User: The target is the biotin carboxyl carrier protein of acetyl-CoA carboxylase from a Syntrophomonadaceae bacterium.

Target sequence: MNIDEIRELILLLNETDVGELEIETDSFRISLRKGVSENGPSNGNRSKLSKKDKDNDVAQEKVEVNENLVEVQAPMVGTFYAAPSPDSAPYVKIGDHVEKGQTLCIVEAMKLMNEIKAEVSGKIVDILVENAEPVEYGQPIFLIEKD

Starting binder: GYYRYKEYLKLKGVRIIFYFGYDRVYYRNGKLYIPYNDISKEEYEYYYETAMKIIYEIAKILNQ

Folding the sequences together gives this model.
Amino acid sequence: MNIDEIRELILLLNETDVGELEIETDSFRISLRKGVSENGPSNGNRSKLSKKDKDNDVAQEKVEVNENLVEVQAPMVGTFYAAPSPDSAPYVKIGDHVEKGQTLCIVEAMKLMNEIKAEVSGKIVDILVENAEPVEYGQPIFLIEKD
Amino acid sequence: GYYRYKEYLKLKGVRIIFYFGYDRVYYRNGKLYIPYNDISKEEYEYYYETAMKIIYEIAKILNQ
């Protein structure tokens, strides 16, 4: 990816309310984030005021509605491990079907190994962290498409 | 929760996260996942249209 292509993405990003864009391919990983502006303290462009007013209409006309995607979030600060040991295969990989209660990974915190289990049955759509990376409380780790 | 939008442009091996404030929109395996809880119809349409514009430009950059 060259400088002109990055410039085009930045210009496009500036025309939108997208505050950060993460792109990952087989060959590169890039994170584009808008600078902190005069609105820096109010990082929320979110408006919670009208969220309860909307109904089902949007989902039925434009999209194949799939209410079945679930985030698995880190329950604590720690280190993500995809496998029970360095010599073991990962618990799961992208595309695998998992069952409710199945161990997905470990989050190590304060020398304790905390198994993270699937709360639903479904297919692993993505794994959002790499092995041995730190995670924060509430950080998404997996995307599961619920059966 | 989220809902999946059927996507017409599939970029092999491309994964994108769009941060609309606190809302995260994911592009994975040709599918766009937009949150359905606590967003308005207008927010959903905006997220979809904005994400598709950006995906299209990325596709051009990757010589799709």
């Amino acid at each position: 990816m060259n400088i002109d292509e990055i410039r085009e993405l930045i210009l496009l990003l500036n025309e939108t309310d997208v505050g950060e864009l993460e792109i990952e391919t087989d060959s590169f990983r890039i994170s584009l984030r808008k600078g902190v502006s005069e609105n820096g303290p109010s990082n929320g462009n979110r408006s919670k005021l009208s969220k309860k007013d909307k109904d089902n209409d949007v989902a039925q006309e434009k999209v194949e509605v799939n209410e079945n995607l679930v985030e698995v979030q880190a329950p604590m600060v720690g280190t993500f491990y995809a496998a029970p040991s360095p010599d073991s295969a990962p618990y799961v990989k992208i595309g695998d079907h998992v069952e409710k209660g199945q161990t997905l990974c470990i989050v190590e915190a304060m020398k304790l190994m905390n198994e993270i289990k699937a709360e639903v049955s479904g297919k692993i759509v993505d794994i959002l962290v790499e092995n041995a990376e730190p995670v924060e409380y509430g950080q998404p780790i997996f995307l599961i498409e619920k059966d | 929760g989220y809902y999946r939008y059927k996507e017409y442009l599939k970029l092999k091996g491309v994964r994108i996260i769009f941060y609309f404030g606190y809302d995260r929109v994911y592009y994975r395996n040709g599918k766009l996942y937009i949150p359905y809880n606590d967003i308005s119809k207008e927010e959903y349409e905006y997220y979809y249209e904005t994400a598709m514009k950006i995906i299209y430009e990325i596709a051009k950059i990757l010589n799709q």

Expert: Every structure and effect on binding described here comes from computation rather than a laboratory test.

User: Does G1I make the binder less effective at binding the target?

Expert: No, it is predicted to be about equally effective. The binder's first residue goes from grazing target L69 to resting against target N68, apparently too peripheral a contact to matter. The starting design remains the reference.

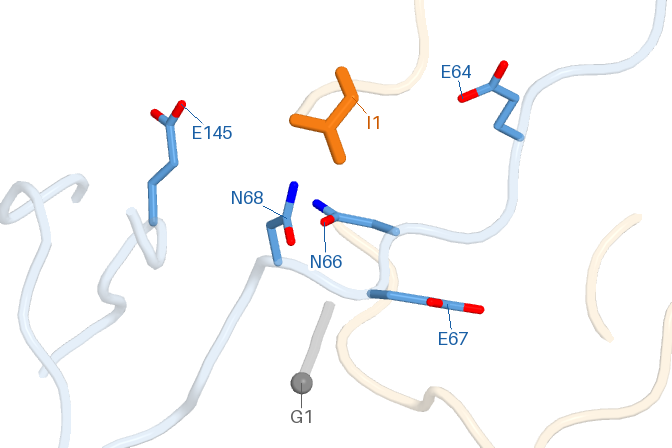
G1I near target N66, E67 and N68, with the old side chain gray, the new one orange and target residues blue. Throughout, dashed lines are the polar contacts of just the one model drawn; the discussion ignores those that don't recur across predictions.

User: Predict the consequence of K12L with E57K for target engagement.

Expert: Probably stronger engagement, and this mutant becomes the reference. Binder position 12 makes no steady contact either way. In the binder's second helix, E57 touches only target L12, whereas K57 lies along target E8, L9 and L12 and forms a salt bridge with E8. Lysine plausibly suits this partly acidic, partly greasy helix, but the pose also shifts, and neither mutation is isolated here.

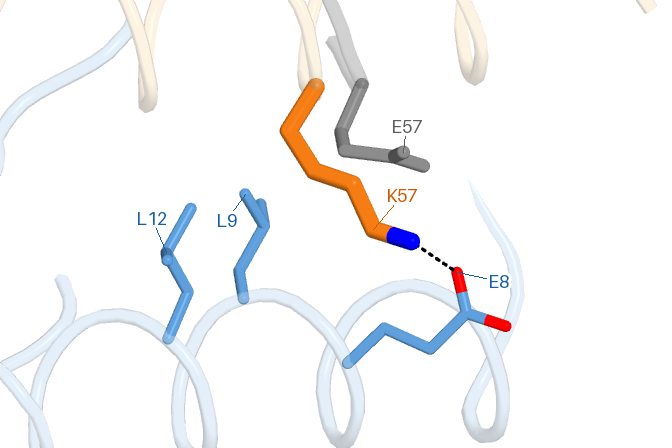
E57K beside target E8, L9 and L12.

User: Is complex formation favoured or disfavoured by Y56M?

Expert: Neither, in the prediction, so the reference stays. Methionine only brushes target V58, where this helix's tyrosine sits snugly, and binder R15 loses its salt bridge to target D126. Both contacts seem dispensable.

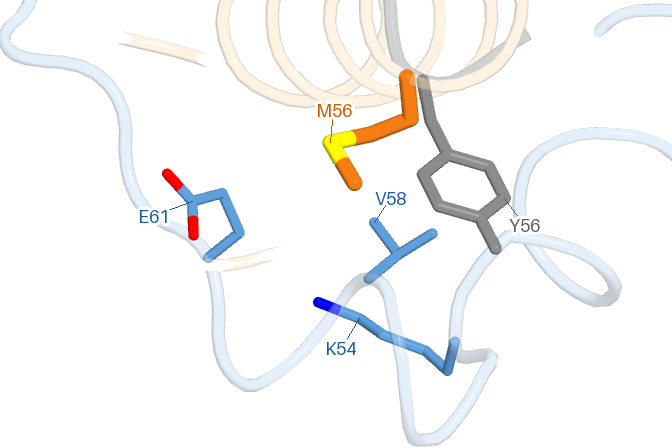
Y56M near target K54, V58 and E61.

User: Is I17R with Y36F predicted to improve on the reference?

Expert: No, it is roughly equal and is not kept. In the binder's first strand, R17 retains the backbone hydrogen bond to target E22 and adds a salt bridge, while F36, in a loop, loses tyrosine's contact with target E67. The effects may cancel, or both may be small.

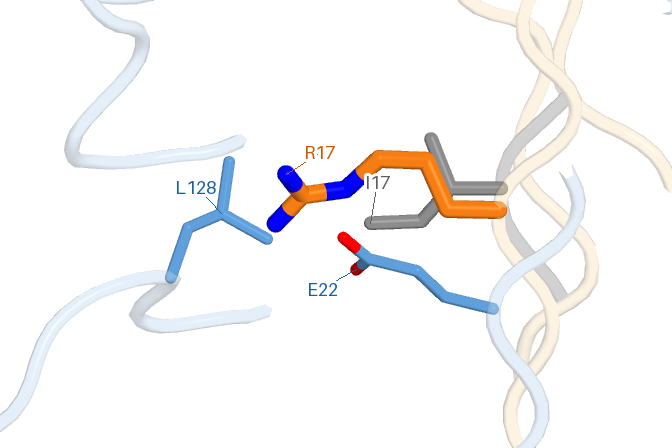
I17R with target E22 and L128.

User: What happens to binding with L32G?

Expert: It likely goes down, so leucine stays. In the binder's third strand, L32 touches target V63 and makes backbone hydrogen bonds to target E64 and N66. Glycine loses all of these, the pose shifts, and binder Y33 and I34 lose contacts too. Its flexibility may unsettle the strand.

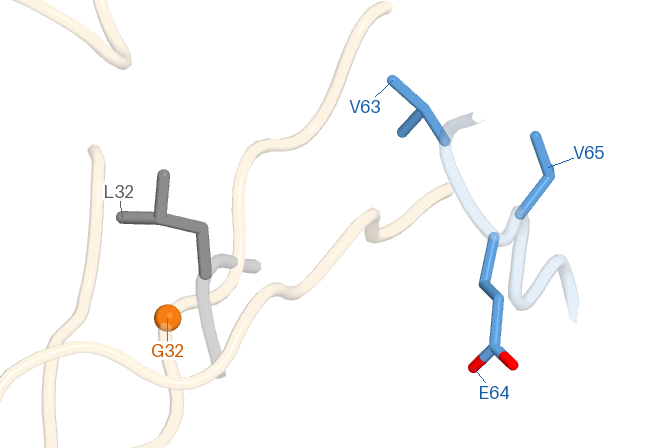
L32G beside target V63, E64 and V65.

User: Does Y19F with L32F make the binder less effective?

Expert: No, the pair is modelled as about equally effective, and the reference stands. F19 loses the hydroxyl's hydrogen bond to target E22 but keeps its backbone bonds to target G19 and E20. F32 has no steady contact in the shifted pose. New contacts, including binder P35 with target E71, may compensate.

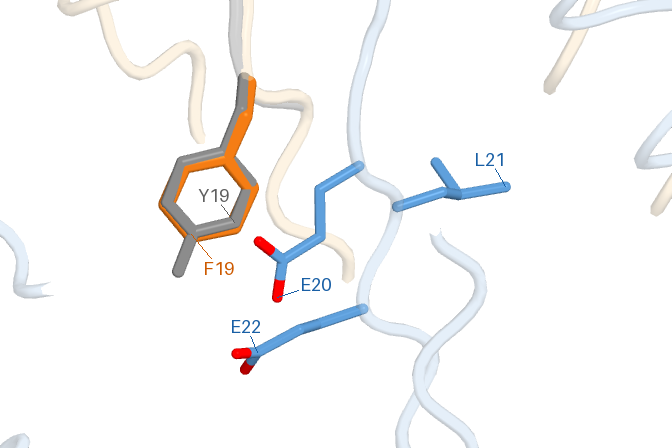
Y19F beside target E20, L21 and E22.

User: What do you predict for engagement with R4K?

Expert: Probably no change, so it is not adopted. Both residues keep a positive charge in the binder's first helix, and both merely skim target E61.

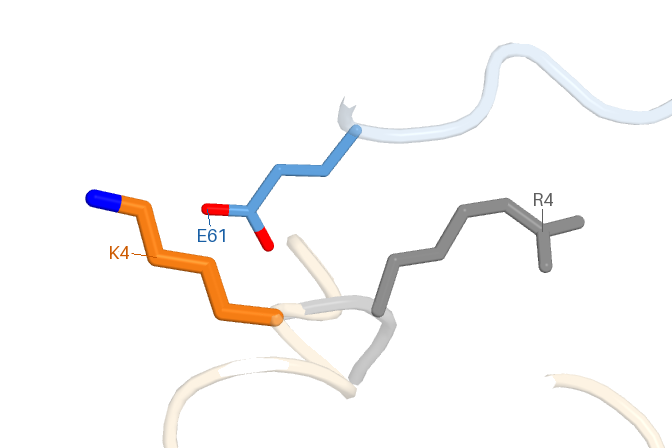
R4K near target E61.

User: Does Y36S favour or disfavour the complex?

Expert: Neither, by the prediction, and tyrosine stays. Serine still touches target E67 and adds a hydrogen bond to its backbone, so this binder loop seems not to need a ring.

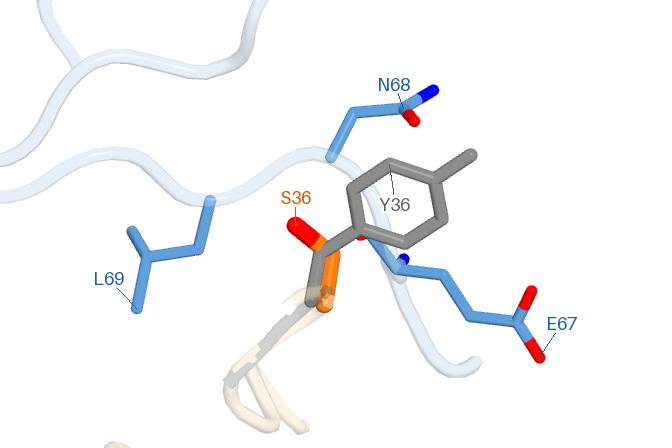
Y36S with target E67, N68 and L69.

User: Is Y44K expected to be an improvement?

Expert: Yes, a predicted improvement, and it is the new reference. In the binder's second helix, tyrosine touches target V65 and hydrogen-bonds to target E67, whereas lysine forms a salt bridge with E67. Binder I34 also gains a backbone bond to target N66, so lysine may help seat this acidic loop against the third strand.

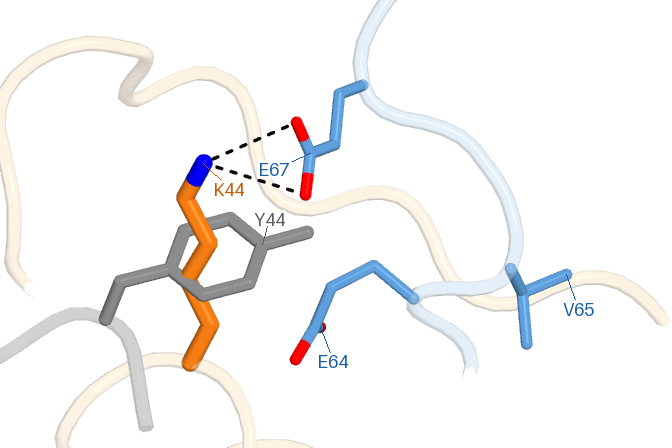
Y44K near target E64, V65 and E67.

User: What happens to binding with G21S?

Expert: It likely falls sharply, and the mutant is dropped. Glycine, in the loop after the binder's first strand, hardly reaches target D17. Serine hydrogen-bonds to the backbone of target D17 and G19, but the pose shifts, and binder I16 and I17 lose side-chain contacts with target L21 and E22. The turn may need a shape that glycine adopts more easily.

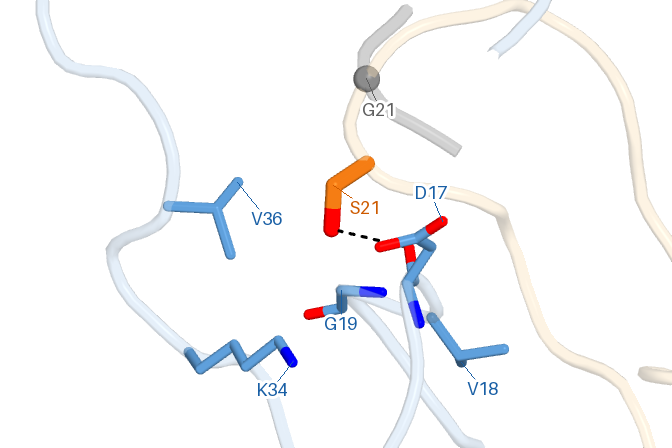
G21S near target D17, V18 and G19.

User: Does L12K make the binder less effective?

Expert: No, predicted binding is about the same, and leucine stays. Restoring lysine to the first helix loses a backbone bond to target D26, leaving only a glancing contact. This suggests that E57K supplied the earlier gain.

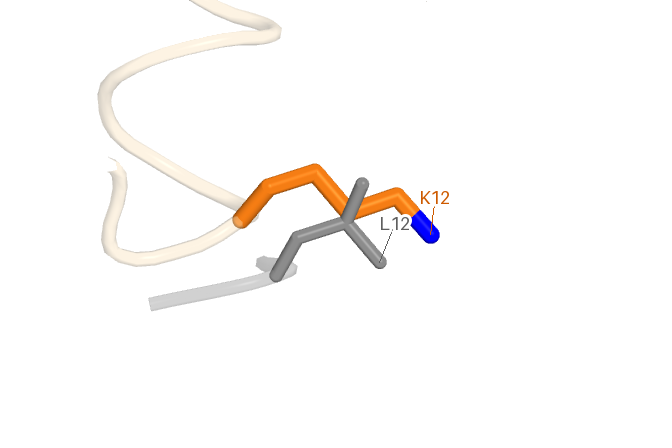
L12K, with no target residue close enough to be drawn.

User: Predict the consequence of L32I with K44R.

Expert: Probably weaker engagement, so the reference holds. I32 keeps its backbone bond to target N66, and R44 keeps the salt bridge to target E67. Binder L12 and I34 lose backbone bonds to target D26 and N66 respectively, but this mutant cannot show which mutation is responsible.

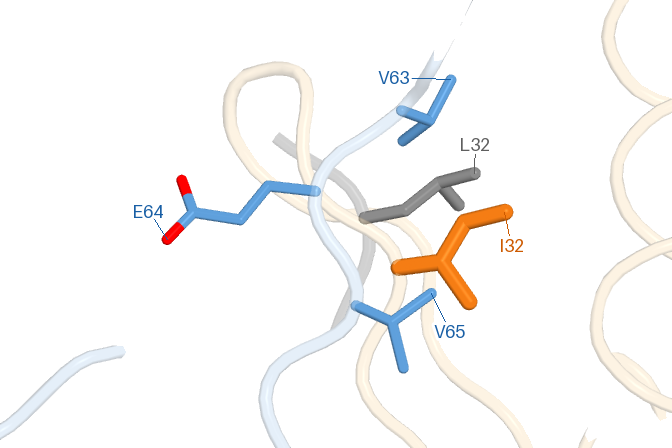
L32I beside target V63, E64 and V65.

User: Is complex formation favoured or disfavoured by R28H?

Expert: Disfavoured in the model, so arginine stays. From the binder's second strand, R28 lies against target V125 and D126 and forms a salt bridge with D126. Histidine touches V125 and bonds to its backbone, but loses D126, probably because it is shorter and mostly uncharged.

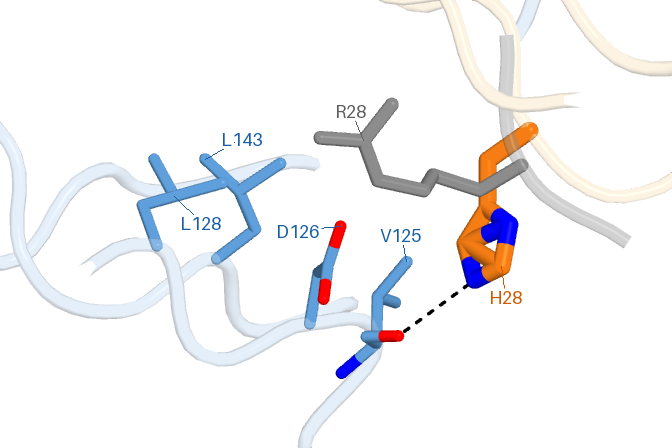
R28H with target V125, D126, L128 and L143.

User: Is F18H with Y19F predicted to beat the reference?

Expert: No, it is a large predicted step backward and is discarded. The first strand slips: H18 takes over binder I17's backbone bond to target E22, while F19 takes F18's place against target L21 and loses its bonds to target G19 and E20. Since Y19F is tolerated alongside L32F, I suspect the polar histidine facing L21, though it is not tested alone.

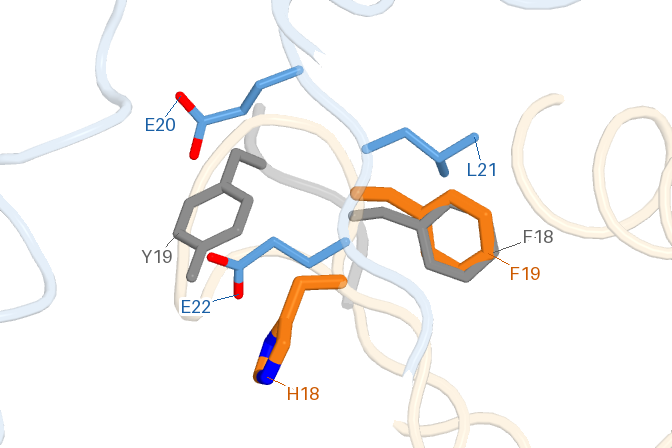
F18H and Y19F beside target E20, L21 and E22.

User: What happens to binding with L32I alone?

Expert: It likely goes up, and this becomes the reference. In the outgoing reference, L32 only makes a backbone bond to target N66. Isoleucine keeps that, adds one to target E64 and nestles against target V63 and V65. Its branched side chain favours strands, which may explain the fit. The earlier setback therefore points to K44R, alone or in combination.

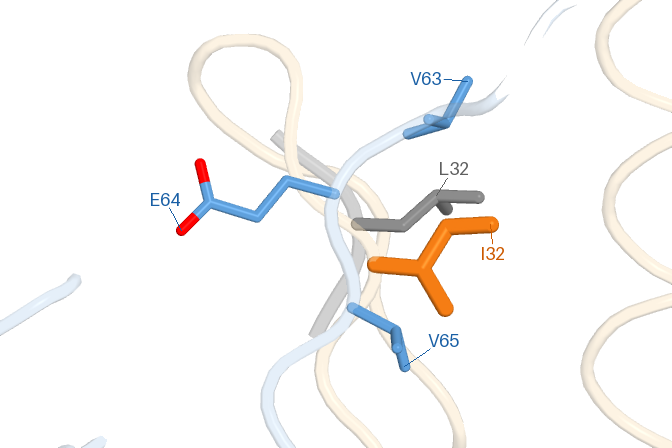
L32I with target V63, E64 and V65.

User: Does V14I make the binder less effective?

Expert: No, it is computed to be about as effective, and valine stays. Just before the first strand, isoleucine sits more firmly against target I23 and T25, but binder Y46 loses a hydrogen bond to target D17, perhaps offsetting that.

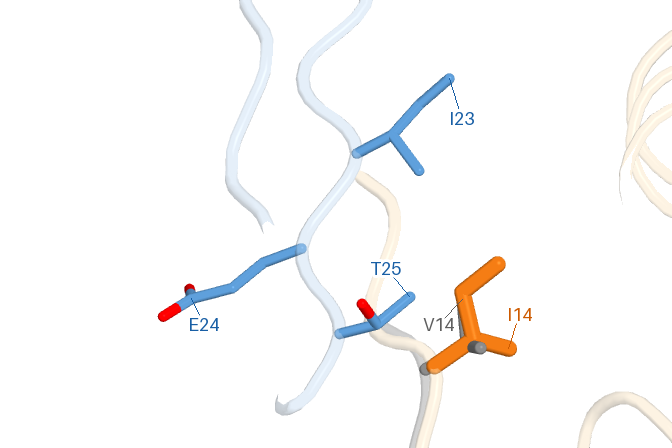
V14I near target I23, E24 and T25.

User: What do you predict for engagement with Y3R?

Expert: Probably much weaker engagement, so it is not kept. Tyrosine scarcely meets target E61, while arginine forms a salt bridge with it. Elsewhere, binder Y26 and K31 lose contacts with target L69 and E64. The contacts do not clearly explain so large a drop; tyrosine may support the binder's first helix.

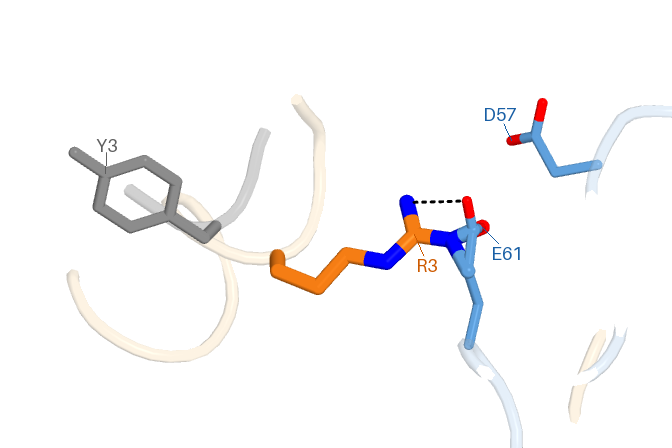
Y3R near target D57 and E61.

User: Does Y19H with K31H favour or disfavour the complex?

Expert: It is strongly disfavoured in the prediction, and the reference is unchanged. H19 keeps tyrosine's hydrogen bonds but no longer rests against target E22. In the third strand, H31 loses lysine's salt bridge to target E64. The pose shifts, and binder R24 and Y26 lose contacts with target E71. Either mutation could be responsible.

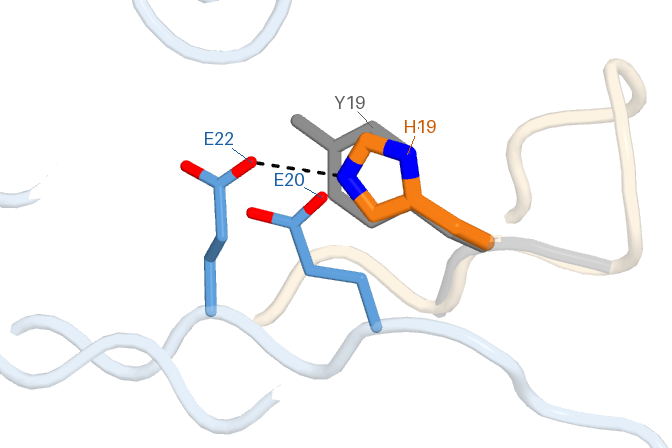
Y19H beside target E20 and E22.

User: Which design is best overall?

Expert: The one carrying K12L, E57K, Y44K and L32I, predicted to bind far better than the start, with a confidently modelled interface.

Final binder: GYYRYKEYLKLLGVRIIFYFGYDRVYYRNGKIYIPYNDISKEEKEYYYETAMKIIYKIAKILNQ

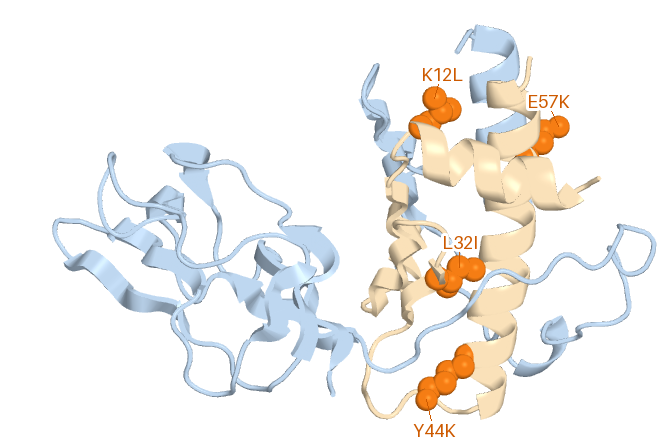
The final complex, with the target pale blue, the binder pale orange and side chains that differ from the start as orange spheres.

User: What does this target want from a binder?

Expert: The predictions favour backbone pairing at two sites, supported by hydrophobic side chains. Binder R15, I17 and Y19 pair with the target strand from G19 to E24, with I16 and F18 against target L21. Binder I32, I34 and Y36 follow the target from E64 to L69, with isoleucine the best residue tried at 32. Binder I54, I58 and I61 cover a hydrophobic patch that includes target L9, L12, L21 and I23.

Around these, the predictions favour positive charges that reach particular target acids: binder K57 to E8, K44 to E67, R28 to D126 and possibly K31 to E64. Charge alone is no guarantee, as Y3R and the mutant containing K44R show.

They favour keeping binder G21 and Y3, and avoiding glycine at 32, histidine at 28 and the pairs F18H with Y19F and Y19H with K31H. An added polar contact seems to count for little if the strand pairing or its packing is disturbed.